# Editing a minibinder against the thioesterase YigI

YigI is a bacterial thioesterase that hydrolyzes medium- and long-chain acyl-CoA molecules. The site considered here consists mainly of β-strands and an adjoining loop.

Target sequence: MQVGDPISEEIIIRARESFARQGLMAHLGVEITEVRAGIVKLRLPFRPELTQQHGYFHAGGTSAIADSAGGYAGFTLFPEGSSVLTVEFKLNLISPAQGNYLEAVGRVIKNGRTLTICQLDVWGVDGKRRKHVATGMQTLICLHDTPDLPASR

Starting binder sequence: SEFDVSEEELDETLEINKEELKKQVKKFKDADDGGGLQFIIVFQLPNPRLRKELADFLKELLS

Predicted complex (target, then binder):
């Protein structure tokens, strides 16, 4: 299976169910728009509550969707019965985050035995205009013995 | 250690991160947008080598 290939409905359902349990993504109103082997795309619709003091998307929103896009991109390649955590990520904020929505793309560039490296990219989208607003790298860890399950209270 | 990762896999992970970060910085440092090199770095799980080497590398790269 190569990065970008279609994946089974079972893997898609697992990814979507895990994503639905991310309270921050639900709070922000983030939606998954595409799931492929090692690639996940997320959309963050604009709302005034998501802005910084000049009216752009706050970098917290940009970084949150980049992190989750890469996390689930890696998750699509992990064995059943494992889970994903972000070890670290770095984002270069290359343009003001503007648009009707932001699109984050997480893409696996190396799927190691335990560590996975993703490229992260975020665009501001306004109609047919699409501007690259952030780019970066992320390291994920596969928790081989920890299933992706709801948190204990 | 916090996670069971071989030194070989850590070495490879660091090499790939550094190489790709260098490409990204070169691309946008040469760009005309003056403000395109503002990094946010987030370390969520402790791994001393990843944290130190990536942070040091980025400091050097952006200097």
């Amino acid at each position: 299976m190569q990065v970008g290939d279609p994946i089974s409905e079972e893997i898609i359902i697992r990814a979507r169910e895990s994503f639905a349990r991310q309270g921050l993504m639900a709070h922000l109103g983030v939606e998954i728009t595409e799931v492929r082997a090692g690639i996940v795309k997320l959309r963050l619709p604009f709302r005034p509550e998501l802005t910084q003091q000049h009216g752009y998307f706050h970098a917290g929103g940009t970084s949150a969707i980049a992190d989750s896009a890469g996390g689930y991109a890696g998750f699509t390649l992990f064995p059943e019965g494992s889970s994903v955590l972000t070890v670290e990520f770095k984002l270069n904020l290359i343009s003001p985050a503007q648009g009707n929505y932001l699109e984050a793309v997480g893409r696996v560039i190396k799927n190691g035995r335990t560590l996975t490296i993703c490229q992260l990219d975020v665009w501001g989208v306004d109609g047919k205009r699409r501007k690259h607003v952030a780019t970066g790298m992320q390291t994920l860890i596969c928790l081989h013995d920890t299933p992706d399950l709801p948190a204990s209270r | 250690s916090e996670f069971d990762v071989s030194e070989e896999e850590l070495d490879e992970t660091l090499e790939i991160n550094k190489e790709e970060l260098k490409k990204q910085v070169k691309k946008f440092k040469d760009a005309d947008d003056g403000g395109g090199l503002q990094f946010i770095i987030v370390f969520q799980l402790p791994n001393p080598r990843l944290r130190k080497e990536l942070a040091d590398f980025l400091k050097e790269l952006l200097s």

The 63-residue binder pairs its strand with the target's strand from V87 to L93, while its two helices rest against nearby side chains. All structures and outcomes here are computed predictions, and none has been tested in the laboratory. Each variant is built on and compared with the template, meaning the best design so far. Residues belong to the binder unless marked as the target's.

## I40A and L54F

In the strand, I40 pairs with the backbone of target L91 and touches target L93. In the second helix, L54 meets target E88. Can you order I40A with L54F without worrying about losing binding?

No, predicted binding drops sharply, and no reliable pose emerges. Alanine may leave a gap beside the strand, or phenylalanine may crowd the helix.

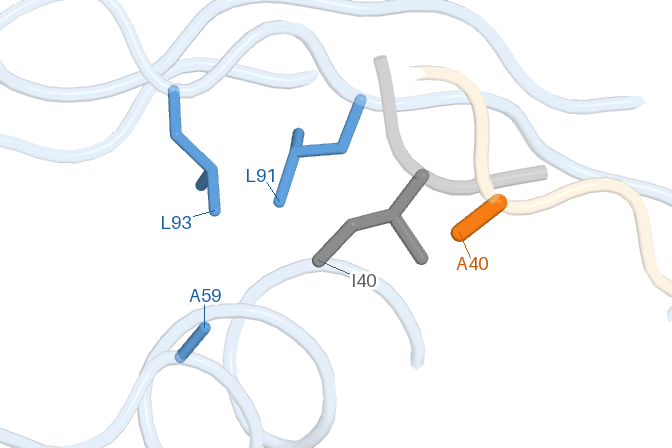
I40A is shown with the old side chain gray, the new one orange, and target A59, L91 and L93 blue. The close-ups each come from a single predicted structure, whose polar contacts are dashed; some don't hold up in repeat predictions, and the text doesn't count them.

## L45D and L50H

Loop residue L45 lies against target L85 and V87, while L50, in the second helix, grazes target V87 and T139. Does binding survive L45D and L50H intact?

No, it is predicted to weaken. H50 reaches target E88 and T139, but D45 holds no steady contact, losing even the backbone bond to target V87. A charge probably suits this hydrophobic patch poorly.

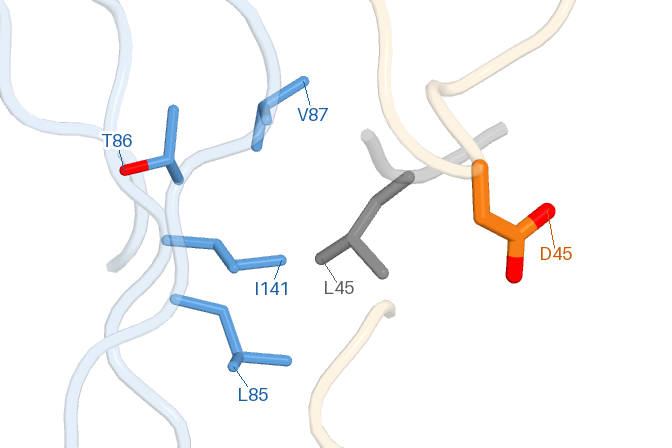
L45D is shown beside target L85, V87 and I141.

## F3A and Q44K

Near the N-terminus, F3 touches target V87, L115 and I141. Just past the strand, Q44 meets target T86 and pairs with target V87. Do F3A and Q44K push affinity up or down?

Far down, in the prediction, with the binder's placement left uncertain. Removing the ring's hydrophobic contacts could explain this, though the lysine may contribute.

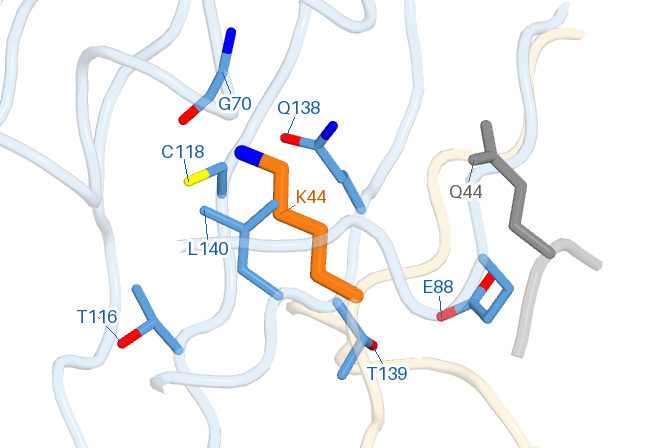
Q44K is laid onto the template's pose near target E88, T139 and L140.

## F28S, F39M, I41V and Q44N

F28, in the first helix, touches target I94 and T135. Strand residues F39 and I41 both meet target K90, and Q44 rests on target T86. Could you safely order F28S, F39M, I41V and Q44N together?

Yes, binding is expected to improve, and this variant becomes the template. S28 hydrogen-bonds to target N92, and N44 to the backbone of target T86. M39 keeps the old contacts, while V41 only brushes the target. The new hydrogen bonds may help, but no edit can be credited alone.

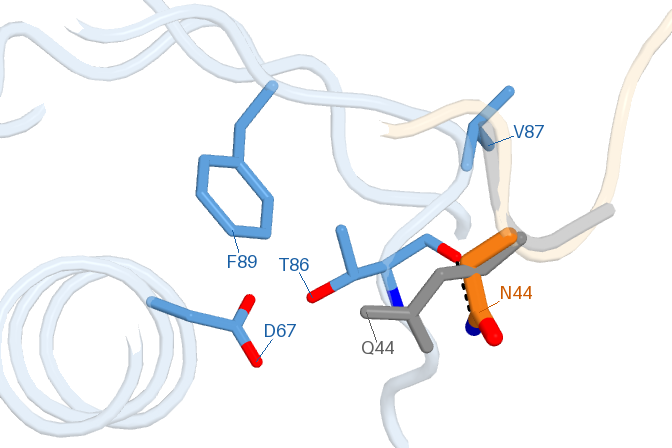
Q44N appears with target D67, T86, V87 and F89.

## E9Y and S28T

From the first helix, E9 hydrogen-bonds to the backbone of target R113, T114 and L115, and S28 bonds to target N92. Does binding withstand E9Y and S28T?

No, modelled binding weakens greatly, without a convincing pose. A carboxylate can accept hydrogen bonds from several backbone amides at once, an arrangement tyrosine probably cannot reproduce.

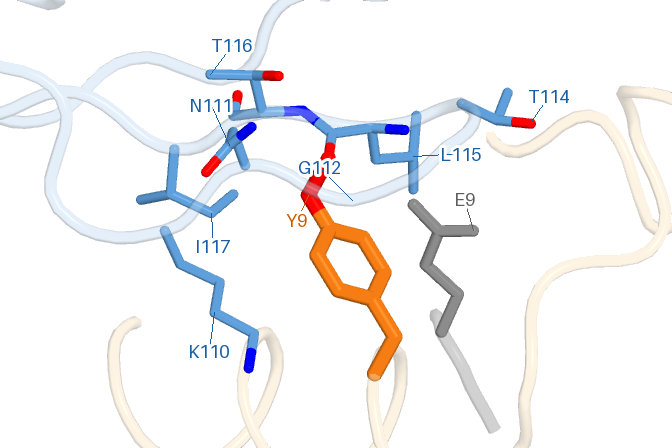
E9Y is shown near target G112, T114 and L115.

## Q38M and N44Y

At opposite ends of the strand, Q38 pairs with target L93 and N44 bonds to the backbone of target T86. Which way do Q38M and N44Y move affinity?

Down, by prediction. M38 adds packing against target L93, while Y44 touches target T86 and F89 and hydrogen-bonds to target D67. These gains may not repay the loss of asparagine's bond to the target backbone.

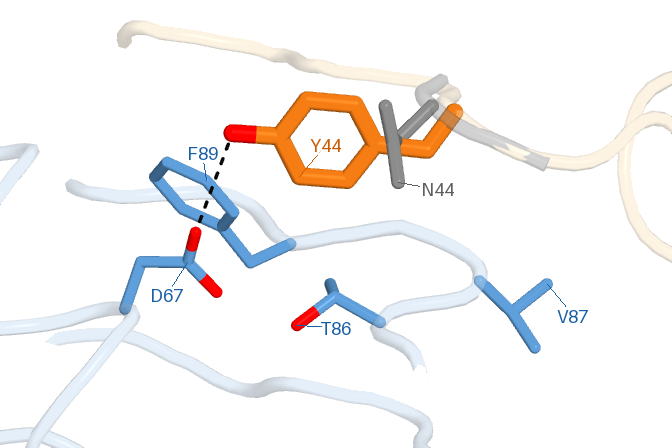
N44Y appears among target D67, T86, V87 and F89.

## N17L, L37F, M39Q and L45N

N17, in the first helix, hydrogen-bonds to target K90 and T139. Loop residue L37 touches target N92, M39 spans target K90 to N92, and L45 meets target L85. Can you make N17L, L37F, M39Q and L45N without sacrificing binding?

No, predicted binding falls steeply. L17 trades the hydrogen bonds for contact with target I117, and F37 adds target I94. Q39 retains only target K90, and N45 loses target L85. The polar replacements at 39 and 45 may cost useful packing, though the edits cannot be separated.

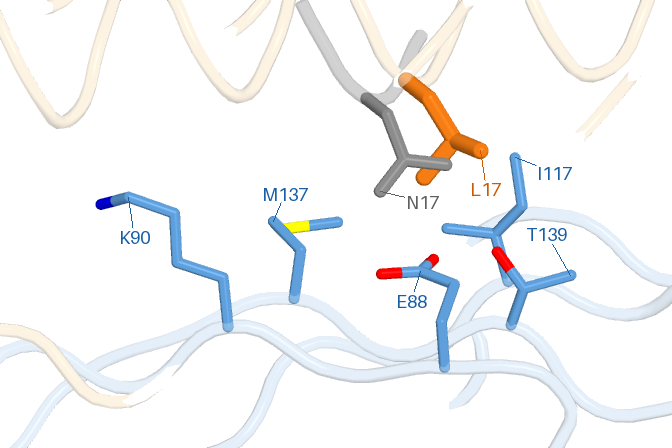
N17L is shown with target K90, I117, M137 and T139.

## E9L and Q24I

E9 holds the backbone of target R113 to L115. Farther along the helix, Q24 lies against target T135 to M137 and bonds to the backbone of target G136. Does binding come through E9L and Q24I unharmed?

No, a large loss is predicted, and the pose is unresolved. Neither new side chain can hydrogen-bond, so the helix probably loses anchors toward both ends.

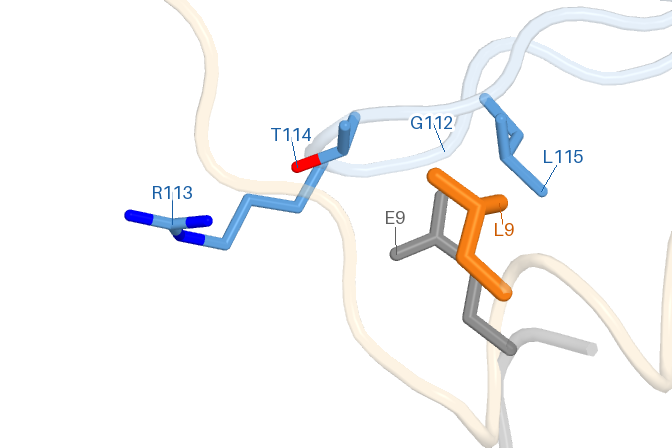
E9L is overlaid on the template's pose beside target G112 to L115.

## Q38N and L45V

Q38 pairs with target L93, while L45 pairs with target V87 and touches target L85. Would you expect Q38N and L45V to raise or lower affinity?

They lower the computed affinity. Both pairings persist, N38 adds a backbone hydrogen bond to target N92, and V45 touches target L85 and V87. The contacts do not explain the decline.

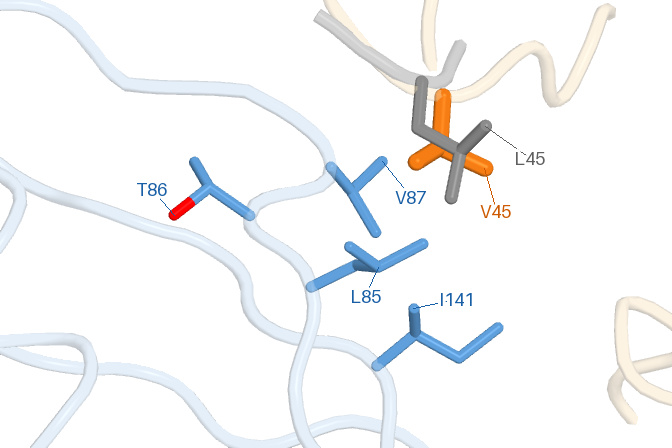
L45V appears beside target L85, V87 and I141.

## F3M and L54F

In this template, F3 rests on target I141 and L54 on target E88. Is it safe to order F3M with L54F?

No, binding is expected to drop markedly. M3 shifts to target L143, while F54 stays on target E88. Elsewhere, L21 loses target M137 and Q24 loses target G136, suggesting that the edits disturb how the first helix sits.

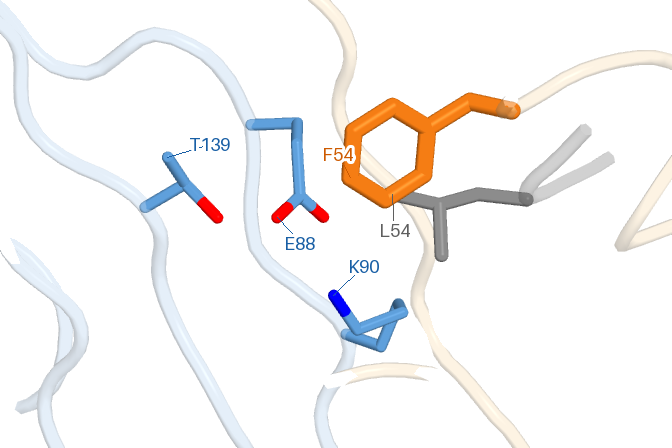
L54F is shown with target E88, K90 and T139.

## F3K, E12D, Q38F and L54I

F3 touches target I141, and E12, in the first helix, forms a salt bridge with target K110. Q38 pairs with target L93, and L54 meets target E88. Does binding survive F3K, E12D, Q38F and L54I?

No, it weakens severely in the model, which finds no dependable pose. Lysine may suit the hydrophobic contact poorly, and the shorter aspartate may strain the salt bridge.

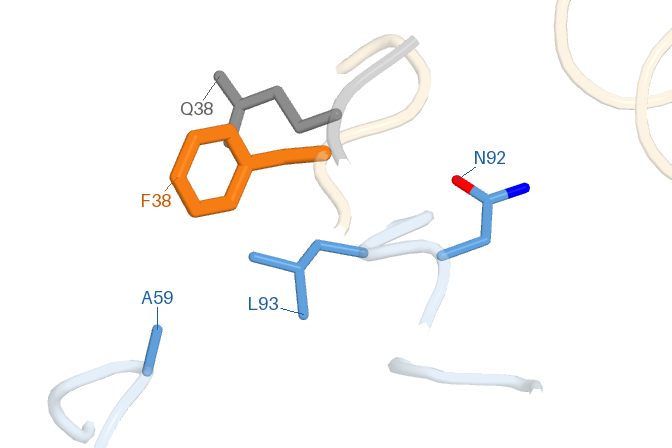
Q38F is laid onto the template's pose near target A59, N92 and L93.

## E9A and I16V

E9 bonds to the backbone of target R113 to L115, and I16, on the same helix, lies against target K110 and I117. Where do E9A and I16V send affinity?

Predicted affinity goes far down, with no trustworthy placement. Alanine is too small to crowd the target, so the missing carboxylate is a plausible cause shared with E9Y and E9L.

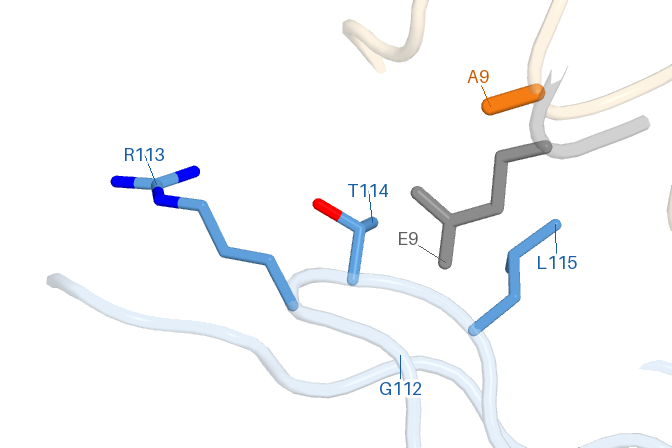
E9A appears beside target G112, R113, T114 and L115.

## T13V and L21Q

Along the first helix, T13 touches target L115 and I117, and L21 touches target K90 and M137. Can you order T13V with L21Q and count on keeping binding?

No, computed binding deteriorates greatly, and the pose is uncertain. Valine resembles threonine in size, so suspicion leans toward placing polar glutamine against the target's methionine, although threonine's hydroxyl could also matter.

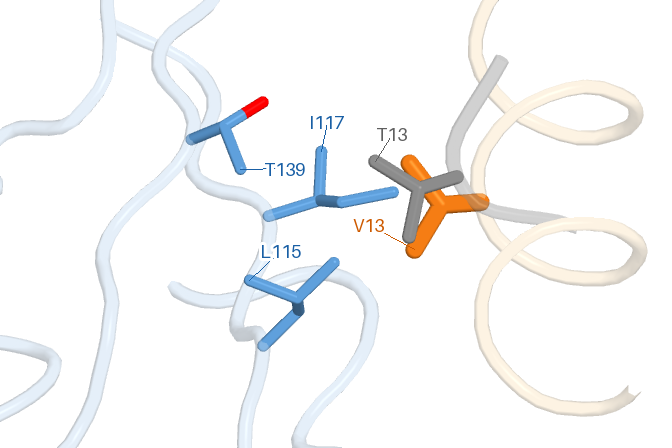
T13V is shown with target L115, I117 and T139.

## N17L, L37F, V41T and P46L

N17 bonds to target K90 and T139, and L37 touches target N92. V41 skims target F89 and K90, and loop residue P46 skims target V87. Does binding remain intact with N17L, L37F, V41T and P46L?

No, it is predicted to weaken drastically. Without a credible pose, contacts cannot identify the cause. A more polar strand or a loop freed from proline's constraint might unsettle the binder's shape.

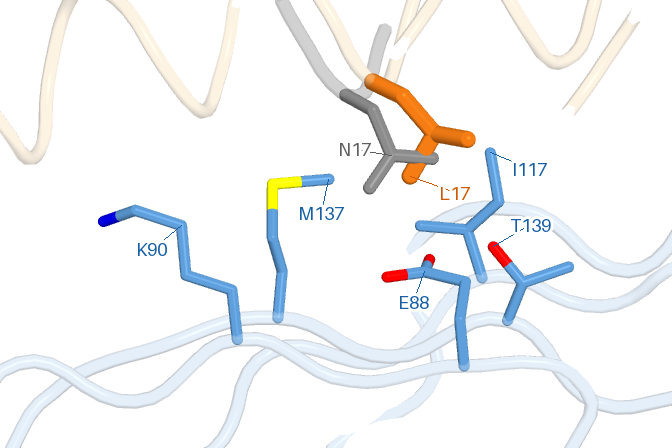
N17L appears near target E88, K90, I117 and T139.

## F3P and F43M

F3 contacts target I141, and F43, at the strand's end, lies on target E88. Do F3P and F43M strengthen or weaken binding?

They greatly weaken predicted binding. P3 touches target I141 and L143, and M43 keeps target E88, but L45 loses target L85. The aromatic rings may provide a fit that their replacements cannot.

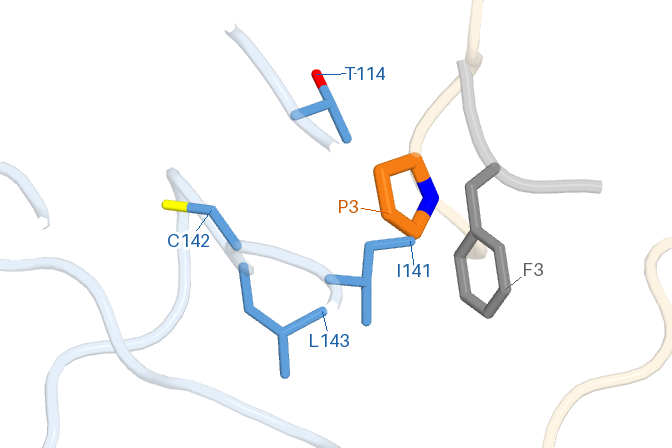
F3P is shown near target T114, I141 and L143.

## L21K, L45P, L54F and L58F

L21 touches target K90 and M137, and L45 pairs with target V87. On the second helix, L54 meets target E88 and L58 meets target K90. Could you order L21K, L45P, L54F and L58F without concern?

No, a steep loss is predicted, with no clear pose. Proline lacks the amide hydrogen used in strand pairing, and lysine brings a like charge near target K90. Either could contribute, as could the bulkier rings.

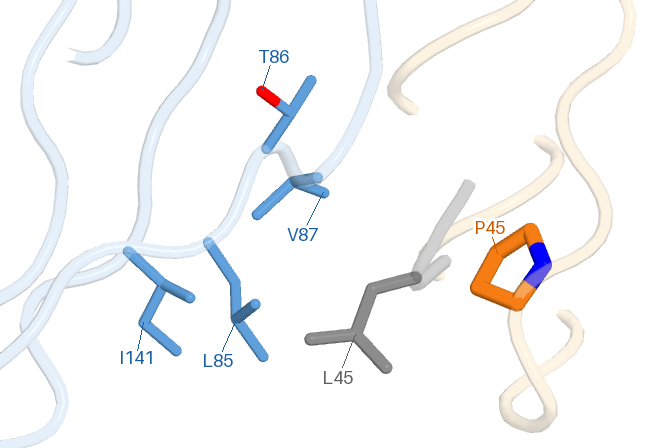
L45P is overlaid on the template's pose beside target L85, T86 and V87.

## L37F and N47I

In the loops flanking the strand, L37 touches target N92, while N47 has no lasting target contact. Does binding survive L37F and N47I intact?

Yes, and it is predicted to improve, making this variant the template. F37 keeps target N92, I47 reaches target V87, and L50 settles against target T139. Extra hydrophobic packing is a likely reason, though either edit could supply the benefit.

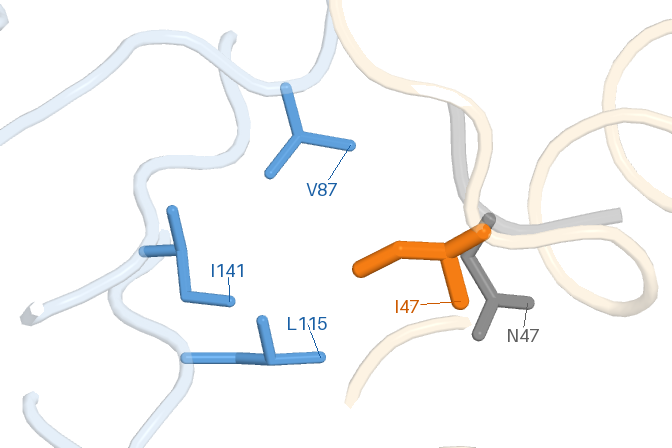
N47I appears with target V87, L115 and I141.

## L21F and L50K

L21 lies against target K90 and M137, and L50 against target T139. In your view, do L21F and L50K push affinity up or down?

Sharply down, according to the model. F21 keeps both partners, but K50 makes no stable contact. Despite contacts gained elsewhere, the ring may fit awkwardly, or the lysine may disrupt packing around the second helix.

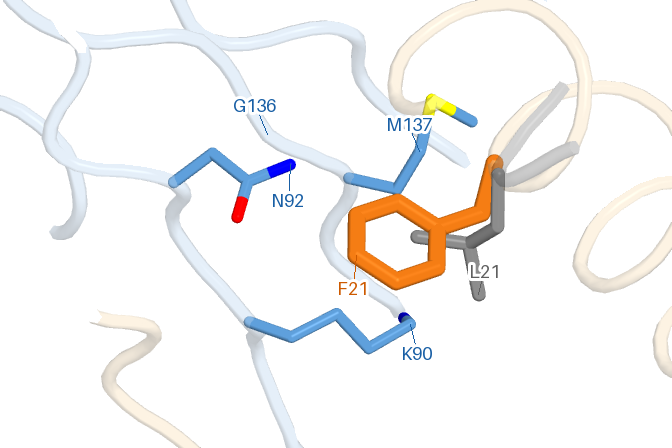
L21F is shown among target K90, N92, G136 and M137.

## N17L and D32A

N17 hydrogen-bonds to target K90 and T139, while loop residue D32 has no consistent target partner. Can you order N17L with D32A without fear of losing binding?

Yes, predicted binding improves, and both edits are kept. L17 nestles against target I117 and M137, and A32 grazes target I94. E20 gains target I109 and S28 regains its bond to target N92, though a few other contacts lapse. Leucine plausibly suits this hydrophobic patch, but D32A may share the credit. The earlier losses with N17L probably reflect the accompanying edits or the different template.

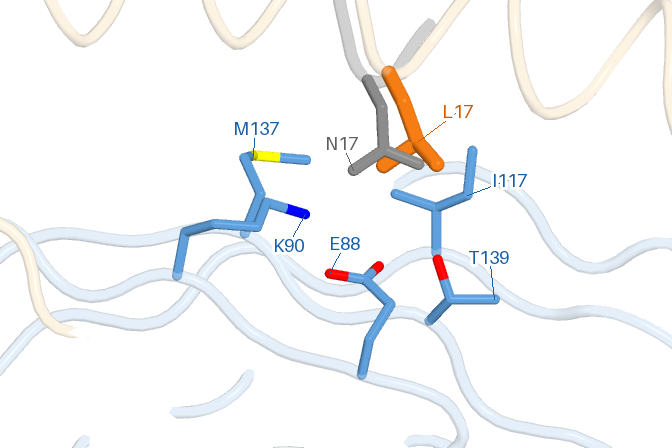
N17L is shown beside target K90, I117, M137 and T139.

## The resulting design

The best design carries N17L, F28S, D32A, L37F, F39M, I41V, Q44N and N47I. It is predicted to bind far better than the start, and its interface is modelled with confidence.

Final binder sequence: SEFDVSEEELDETLEILKEELKKQVKKSKDAADGGGFQMIVVFNLPIPRLRKELADFLKELLS

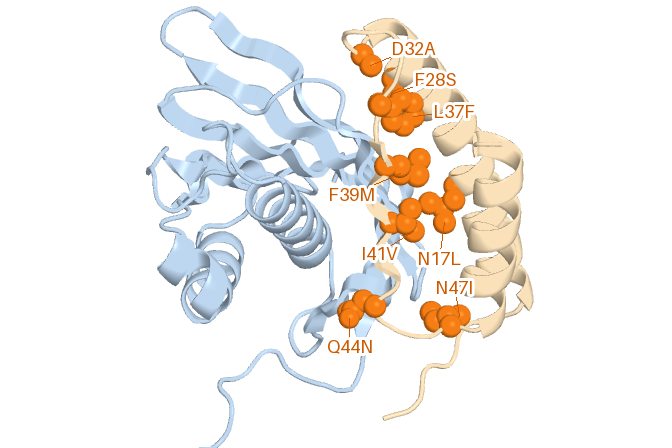
The final complex has the target in pale blue and the binder in pale orange, with side chains that differ from the start as orange spheres.

## What YigI wants from a binder

The predictions favor backbone pairing from binder positions 38, 40, 42, 44 and 45 to target L93, L91, F89 and V87. Around this pairing, they favor hydrophobic side chains at 37, 39, 40, 43, 45 and 47, with phenylalanine at 3 against target I141. On the first helix, I16, L17 and L21 cover target I117 and M137, while the second helix does best with leucines at 50, 54 and 58.

The favored polar anchors mostly reach the target's backbone: glutamate at 9 for target R113 to L115, glutamine at 24 for target G136, and asparagine at 44 for target T86. Serine at 28 adds a bond to target N92.

Because every variant combines edits, these preferences remain inferences. The predictions argue most consistently against replacing F3, E9, L21, Q38, L45 or L54. They also disfavor charges at hydrophobic contacts and proline where the backbones pair.